# An antibody Fv against a DUF4326 domain-containing protein

The target is a DUF4326 domain-containing protein: MSPKRVQRTRNTTPGMLPGAVYVGRPTKWGNPWRITPETNHAMPFGRGAVVHHITEDAILGHFAAADAAHWAVQAYRRDLTDELVAAARAELRGRDLACWCRLDQPCHGDVLLAIANDLEGQHV

The starting Fv, numbered sequentially along each chain, is: VH: QVQLVQSGAEVKKPGASVKVSCKAFGYTFTLSTIHWVRQAPGQGLEWVGWIIPYSGETRYAQKFQGRVTMTRDTSISTAYMELSRLRSDDTAVYYCARTSLFLIGDGFAYWGQGTMVTVSS VL: DIQMTQSPSSVSASVGDRVTIACQASQSIGSYLNWYQQRPGKAPQLLIYKASSLLSGVPSRFSGSGSGTDFTLTINSLQPEDFATYYCQQSDPYSVTFGGGTKLEIK

This is the structural model for those sequences.
């Protein structure tokens, strides 16, 4: 079976994720771009979110709440380091990756899967 | 391997519409924004807009607002750009492009081969 | 929108020469500037990302520098395959802007 992203929830029993590596915060794999809900009348139903960096006091932007996860993932990709890419290849290859994100939404775990298993990039 | 394959060349009359497709291979289609960029003969690169494949949300350059529609079909990993009310200065090569998954930055590492759209009387 | 001003619009040079191309943003873009090479009839190819990082496989004679608003692409010891058009590019979540291009021609 190909390695996959799995969702960790409060209802996940121990053993339901055997062999999976947790890649959420506060691990080194976590996405430092946080999504903070906000009321924004320019957005559908007034529902917006700010995507911002937890340590650098930087704002990527203000988005519709439905798109914030996508943009947080793009910021994660943009800011990857050679060190983290090398670590993902060394430590995450062949492993299922667990995080809190729903499986039907964008997640930095999908980026790590692709890096660790060379799914997309021979020409980076 | 990552590849973006576009539909073939089109010849159109002024006032018509054109729809260009861009099929993605070798990656999870919903991971990356798809951009559309055009280039008129002998001219520079001009950004048309982007689509978020996950949600279908779009943003268009102001010049194209009201004439361009970008869509996608995630079941076949394909993005589309439709340009309406064509005029002769819409004659250009139209590219789809995406960022690298590994790129430290937001450069467009992957480009489709381009689709020539010719608008002539 | 952020405007990107690229200069010169063209340059004539010989094999072995050193060429410098400038790109200026209308407001600070940090280091998020990319450089592309385009041969006639081909799609653009990414050379440099994040102002100064060479894409894998790009010859070391290419280098990029700058941050904020002023950026430079330098090609040391030009080779025959380097005669092409070069574009700088910024992007943010809301829009993308390319420079006007620099055509590098054989003298």
């Amino acid at each position: 079976m190909s390695p996959k992203r799995v969702q960790r929830t409060r209802n996940t029993t121990p053993g339901m994720l055997p062999g999976a590596v947790y890649v959420g915060r506060p691990t080194k794999w976590g996405n430092p771009w946080r999504i903070t809900p906000e009321t924004n009348h320019a957005m559908p139903f007034g529902r917006g979110a700010v995507v911002h960096h937890i340590t650098e006091d930087a704002i990527l932007g203000h988005f519709a709440a439905a798109d914030a996860a996508h943009w947080a993932v793009q910021a994660y990709r943009r800011d990857l380091t050679d060190e983290l890419v090398a670590a993902a290849r060394a430590e995450l290859r062949g492993r299922d990756l667990a995080c809190w994100c729903r499986l039907d939404q964008p997640c930095h775990g999908d980026v790590l899967l692709a890096i660790a298993n060379d799914l997309e990039g021979q020409h980076v | 391997q990552v590849q973006l394959v576009q539909s073939g060349a089109e010849v159109k009359k002024p006032g018509a519409s054109v729809k260009v497709s861009c099929k993605a291979f070798g990656y999870t289609f919903t991971l990356s924004t798809i951009h559309w960029v055009r280039q008129a003969p002998g001219q520079g690169l001009e950004w048309v807009g982007w689509i978020i494949p996950y949600s279908g949300e779009t943003r268009y350059a102001q010049k194209f607002q009201g004439r361009v529609t970008m869509t996608r079909d995630t079941s076949i990993s394909t993005a589309y750009m439709e340009l309406s009310r064509l005029r002769s200065d819409d004659t250009a090569v139209y590219y789809c492009a995406r960022t690298s998954l590994f790129l430290i930055g937001d450069g467009f590492a992957y480009w489709g081969q381009g689709t020539m759209v010719t608008v002539s009387s | 929108d952020i405007q990107m001003t690229q200069s010169p619009s063209s340059v004539s040079a010989s094999v072995g020469d050193r060429v410098t191309i400038a790109c200026q943003a209308s407001q600070s873009i940090g280091s998020y500037l990319n450089w592309y090479q385009q041969r006639p009839g081909k799609a653009p190819q990414l050379l440099i990302y994040k102002a100064s990082s060479l894409l894998s496989g790009v010859p070391s004679r290419f280098s990029g520098s700058g941050s904020g608003t002023d950026f430079t692409l330098t090609i040391n010891s030009l080779q025959p395959e380097d005669f092409a058009t070069y574009y700088c590019q910024q992007s943010d979540p809301y829009s993308v802007t390319f420079g006007g291009g620099t055509k590098l021609e054989i003298k």

All structures and binding effects described here come from computation rather than measurement.

## The heavy-chain loops around target R77 and D67

Carrying heavy-chain T99->S in CDR-H3, the Fv is predicted to bind about as well as the starting design. Serine keeps a hydrogen bond to target R77, although the backbone bond that threonine also makes there is lost. Threonine's methyl group appears dispensable, and the starting design remains the current lead.

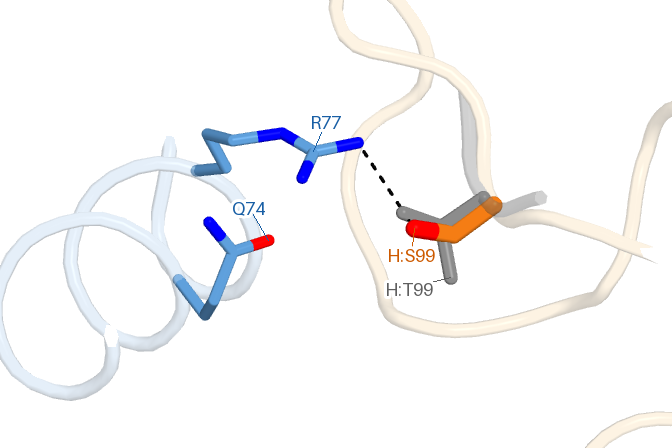
Heavy-chain T99->S beside target Q74 and R77, with the old side chain in gray, the new one in orange and target residues in blue. These views use one predicted model apiece and draw its polar contacts as dashes; the discussion ignores those that don't recur across predictions.

In silico, heavy-chain T99->Q should leave affinity about the same. Glutamine also gives up the backbone bond, but hydrogen-bonds to target R77 and rests against it. Heavy-chain S100 and Y110 gain hydrogen bonds to target E120, while heavy-chain S32 loses its bond to R77. The position seems to accept polar side chains of different lengths, and threonine stays.

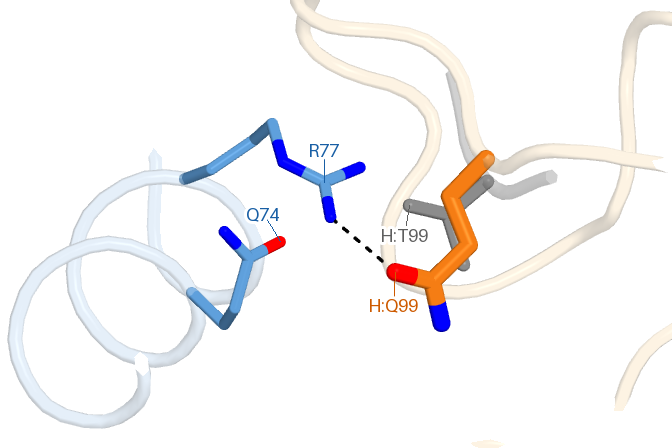
Heavy-chain T99->Q beside target Q74 and R77.

The heavy-chain E57->N form is predicted to grip the target more tightly. In CDR-H2, glutamate holds its negative charge close to that of target D67. Neutral asparagine stays in contact and adds a hydrogen bond to D67, so the gain probably comes from exchanging repulsion for attraction. This variant becomes the current lead.

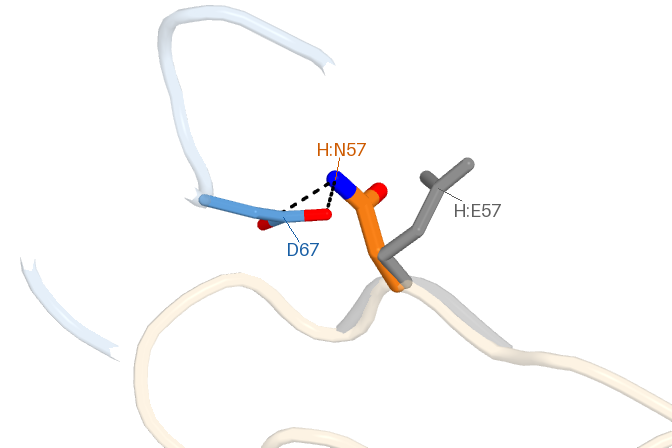
Heavy-chain E57->N beside target D67.

With heavy-chain I104->P, predicted binding improves greatly. Isoleucine in CDR-H3 lies against target L80, T81 and D82, whereas proline keeps only L80. However, the backbones of the flanking heavy-chain L103 and G105 now hydrogen-bond to target R77, which in turn loses contact with heavy-chain S32 and L101. Proline restricts backbone rotation and may hold the loop in a shape that suits this arginine. The mutation joins E57->N in the current lead.

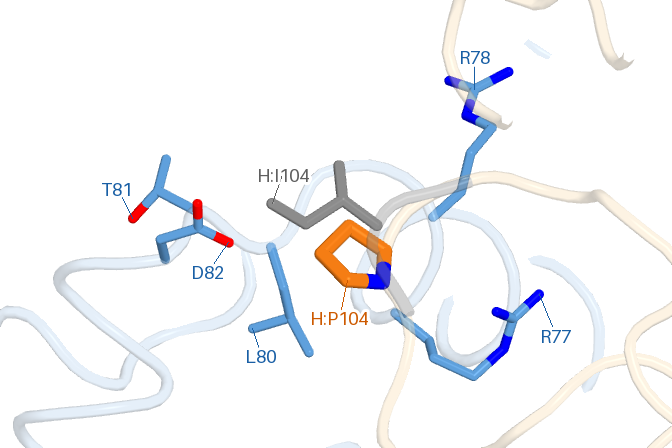
Heavy-chain I104->P with target R77, R78, L80, T81 and D82.

## The target's surface from L60 to L80

In silico, the affinity of the heavy-chain I52->G variant falls far below that of the current lead. This CDR-H2 isoleucine sits against D67, H70 and W71 on a target helix. The variant cannot be placed reliably on the target, so its contacts are unknown. Glycine plausibly removes nonpolar support and loosens the loop, and isoleucine is retained.

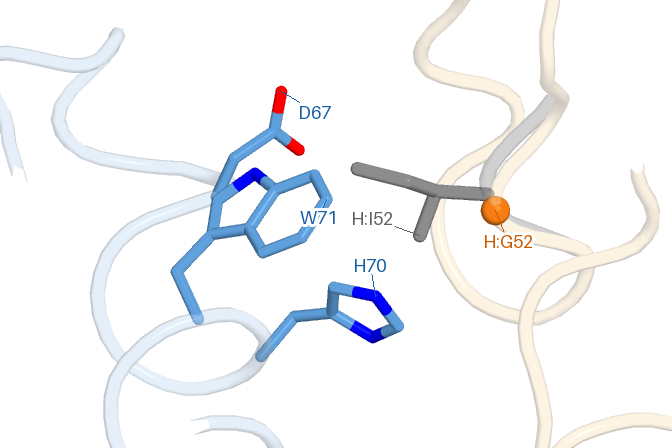
Heavy-chain I52->G, with the variant laid onto the earlier design's pose, beside target D67, H70 and W71.

The Fv with light-chain Y94->L is a much weaker predicted hit than the current lead. In CDR-L3, tyrosine touches target G61 and hydrogen-bonds to the backbone of target H62, both in a strand. Leucine has no hydroxyl for that bond and finds no lasting contact, which probably explains the drop. It is not kept.

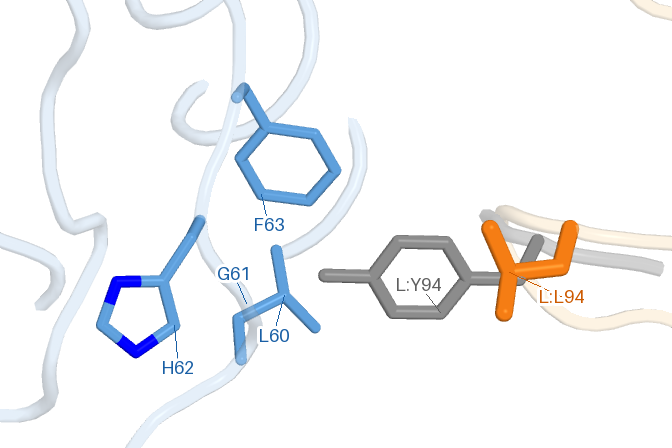
Light-chain Y94->L beside target L60, G61, H62 and F63.

Carrying heavy-chain D106->Q, the Fv is expected to be a far weaker binder than the current lead. The CDR-H3 aspartate only grazes target R77 and R78, and glutamine merely brushes target Q74. Yet heavy-chain L103 and G105 lose the backbone bonds to R77 that arrived with I104->P. Aspartate may support that loop arrangement, or supply useful negative charge near the arginines, and it stays.

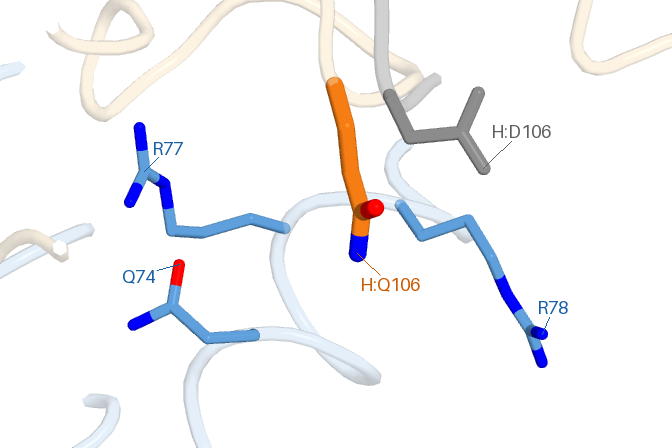
Heavy-chain D106->Q near target Q74, R77 and R78.

In silico, light-chain K50->L should not appreciably alter affinity. The CDR-L2 lysine makes only glancing contact with target R78, D79 and L80, and leucine makes none that persists. Heavy-chain T99 loses its hydrogen bond to target R77 at no evident cost. The lysine appears peripheral, and the current lead is unchanged.

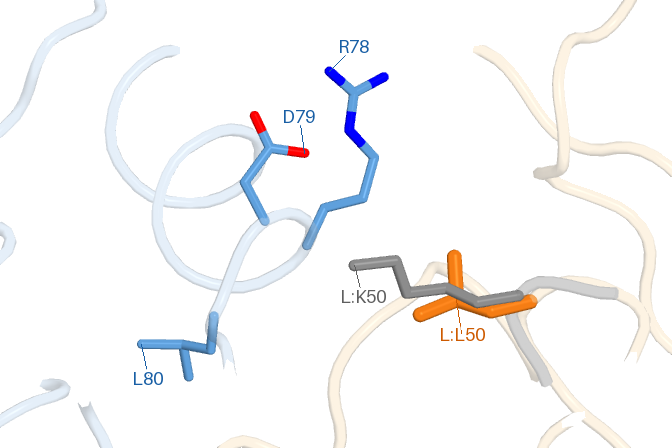
Light-chain K50->L near target R78, D79 and L80.

The light-chain Y94->G form is modelled to hold the target less tightly and is set aside. Like leucine, glycine loses the contact with target G61 and the bond to the H62 backbone, again suggesting that tyrosine anchors the loop to this strand. The contacts do not explain why glycine costs less than leucine.

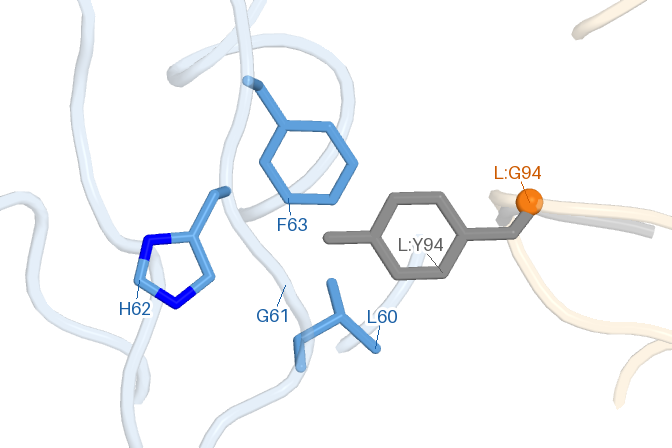
Light-chain Y94->G beside target L60, G61, H62 and F63.

## The nonpolar patches at target I115 and W71

With heavy-chain F102->V, computed binding improves. In the current lead, this CDR-H3 phenylalanine spreads across target A114, I115 and the stretch from D118 to G121. Valine keeps just A114, I115 and E120. A compact nonpolar group may fit more easily against the helix bearing A114 and I115, although the contacts alone do not account for the gain. The mutation is carried forward.

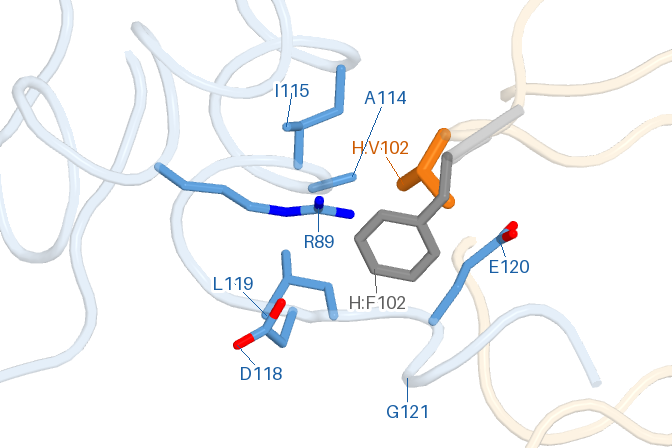
Heavy-chain F102->V with target R89, A114, I115 and D118 through G121.

In silico, the light-chain P93->I variant's affinity declines relative to the current lead. The CDR-L3 proline nestles against target L60, F63 and W71. Isoleucine keeps L60 and W71 but loses F63, and neighbouring light-chain Y94 lets go of target G61 and H62. A new salt bridge between heavy-chain D106 and target R77 apparently cannot compensate, and proline stays.

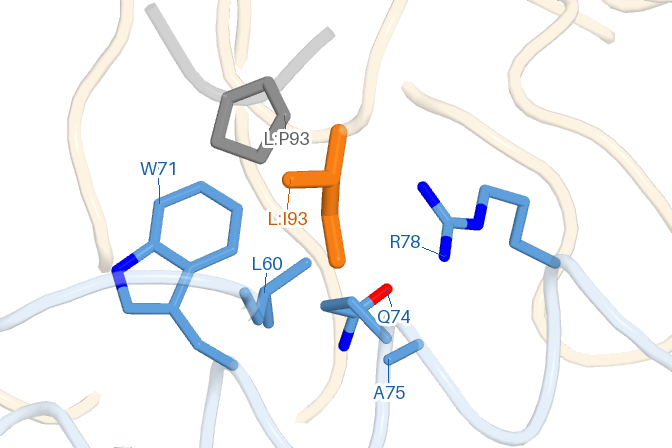
Light-chain P93->I, with the old binder laid onto the new pose, near target L60, W71, Q74, A75 and R78.

The Fv with heavy-chain T33->E is predicted to be a comparable hit to the current lead. Threonine in CDR-H1 hydrogen-bonds to target H70. Glutamate does too, and also leans against target H70 and W71. The cost of partly burying a charge may offset this extra contact, and the mutation is not adopted.

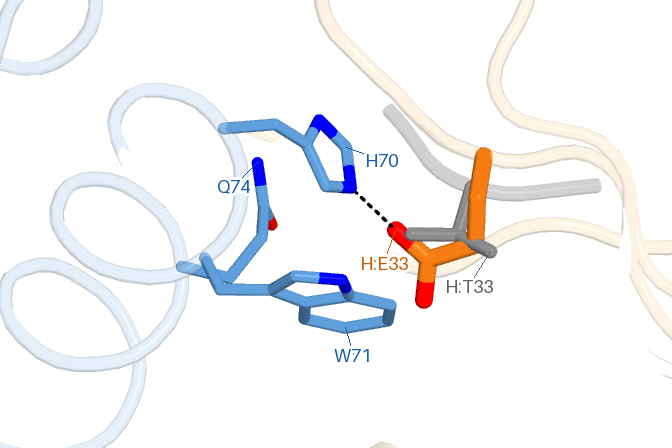
Heavy-chain T33->E beside target H70, W71 and Q74.

## The loops flanking the target's R77 helix

Carrying heavy-chain L103->G, the Fv is expected to bind more weakly than the current lead. Leucine hydrogen-bonds to target R77 through its backbone, while glycine only skims target R77 and H123. Glycine has the same backbone groups, so the lost bond probably reflects a more flexible or reshaped CDR-H3. Leucine is retained.

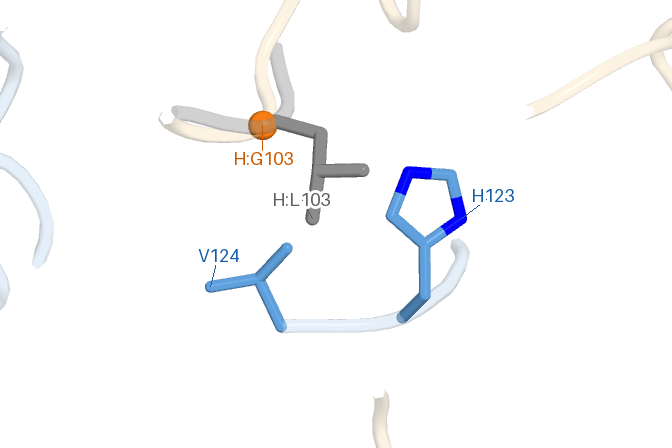
Heavy-chain L103->G near target H123 and V124.

In silico, heavy-chain L31->F should make little difference to affinity. Either CDR-H1 residue contacts target D110 and hydrogen-bonds to target Q74 through its own backbone. The aromatic ring finds no new partner, and the current lead stands.

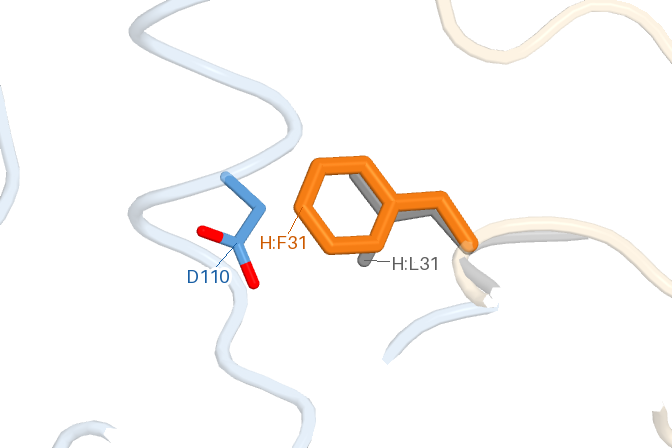
Heavy-chain L31->F beside target D110.

The light-chain P93->L form has a looser predicted grip on the target and is not kept. Like isoleucine, leucine retains target L60 and W71 but loses F63. Light-chain Y94 again leaves the strand as heavy-chain D106 pairs with target R77. The repeated pattern suggests that proline both fits this patch and positions the adjacent tyrosine, which hydrophobicity alone does not achieve.

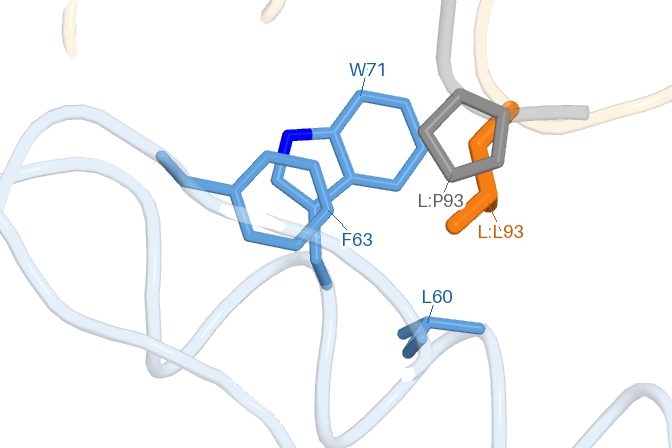
Light-chain P93->L beside target L60, F63 and W71.

With light-chain Y32->M, predicted binding holds steady. The CDR-L1 tyrosine lies against target R78 and hydrogen-bonds to target D79. Methionine preserves only the R78 contact, suggesting that the bond contributes little on balance. Tyrosine stays.

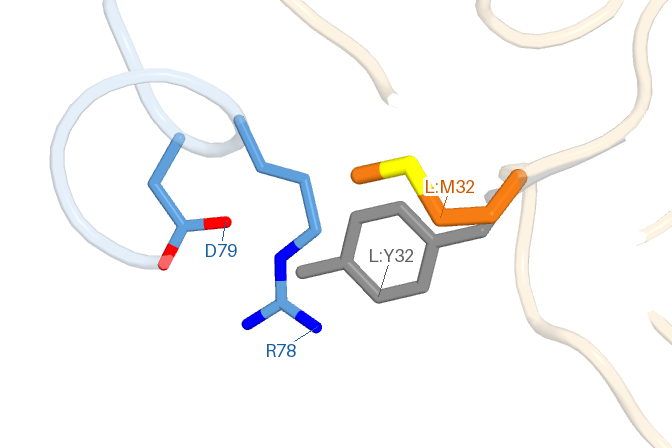
Light-chain Y32->M beside target R78 and D79.

## The interface as a whole

The best design overall carries heavy-chain E57->N/F102->V/I104->P and is predicted to bind far better than the starting Fv, with a confidently modelled interface.

Its sequence is: VH: QVQLVQSGAEVKKPGASVKVSCKAFGYTFTLSTIHWVRQAPGQGLEWVGWIIPYSGNTRYAQKFQGRVTMTRDTSISTAYMELSRLRSDDTAVYYCARTSLVLPGDGFAYWGQGTMVTVSS VL: DIQMTQSPSSVSASVGDRVTIACQASQSIGSYLNWYQQRPGKAPQLLIYKASSLLSGVPSRFSGSGSGTDFTLTINSLQPEDFATYYCQQSDPYSVTFGGGTKLEIK

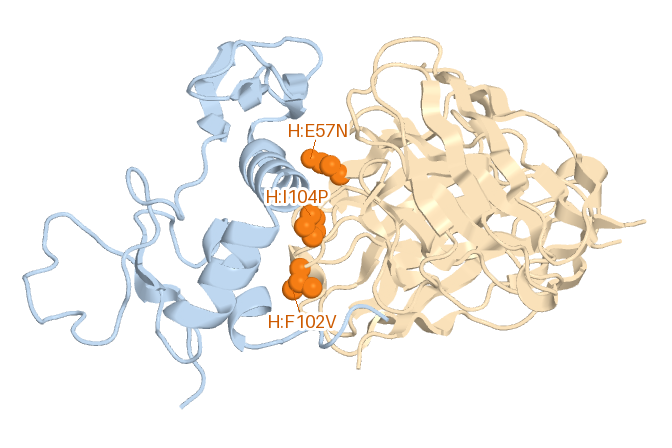
The whole final complex, with the target in pale blue, the binder in pale orange and the side chains that differ from the start as orange spheres.

The predictions favor a CDR-H3 that presents its backbone to target R77 and R78, with proline at heavy-chain 104, leucine at 103 and aspartate at 106. They prefer valine to phenylalanine at heavy-chain 102, against target A114 and I115. In CDR-H2, they favor a neutral hydrogen-bonding residue at heavy-chain 57, facing target D67, and nonpolar bulk at heavy-chain 52, against target H70 and W71. Along the target strand from L60 to F63, they favor the ring of light-chain P93 followed by the hydroxyl-bearing aromatic Y94.

They weigh against a negative charge beside target D67, glycine at heavy-chain 52 or 103, glutamine at heavy-chain 106, and the tested replacements of light-chain P93 and Y94. Heavy-chain 31, 33 and 99 and light-chain 32 and 50 tolerate the mutations tried. Across these variants, predicted affinity seems to depend more on loop shape and compatible charge than on how much of the target a side chain touches.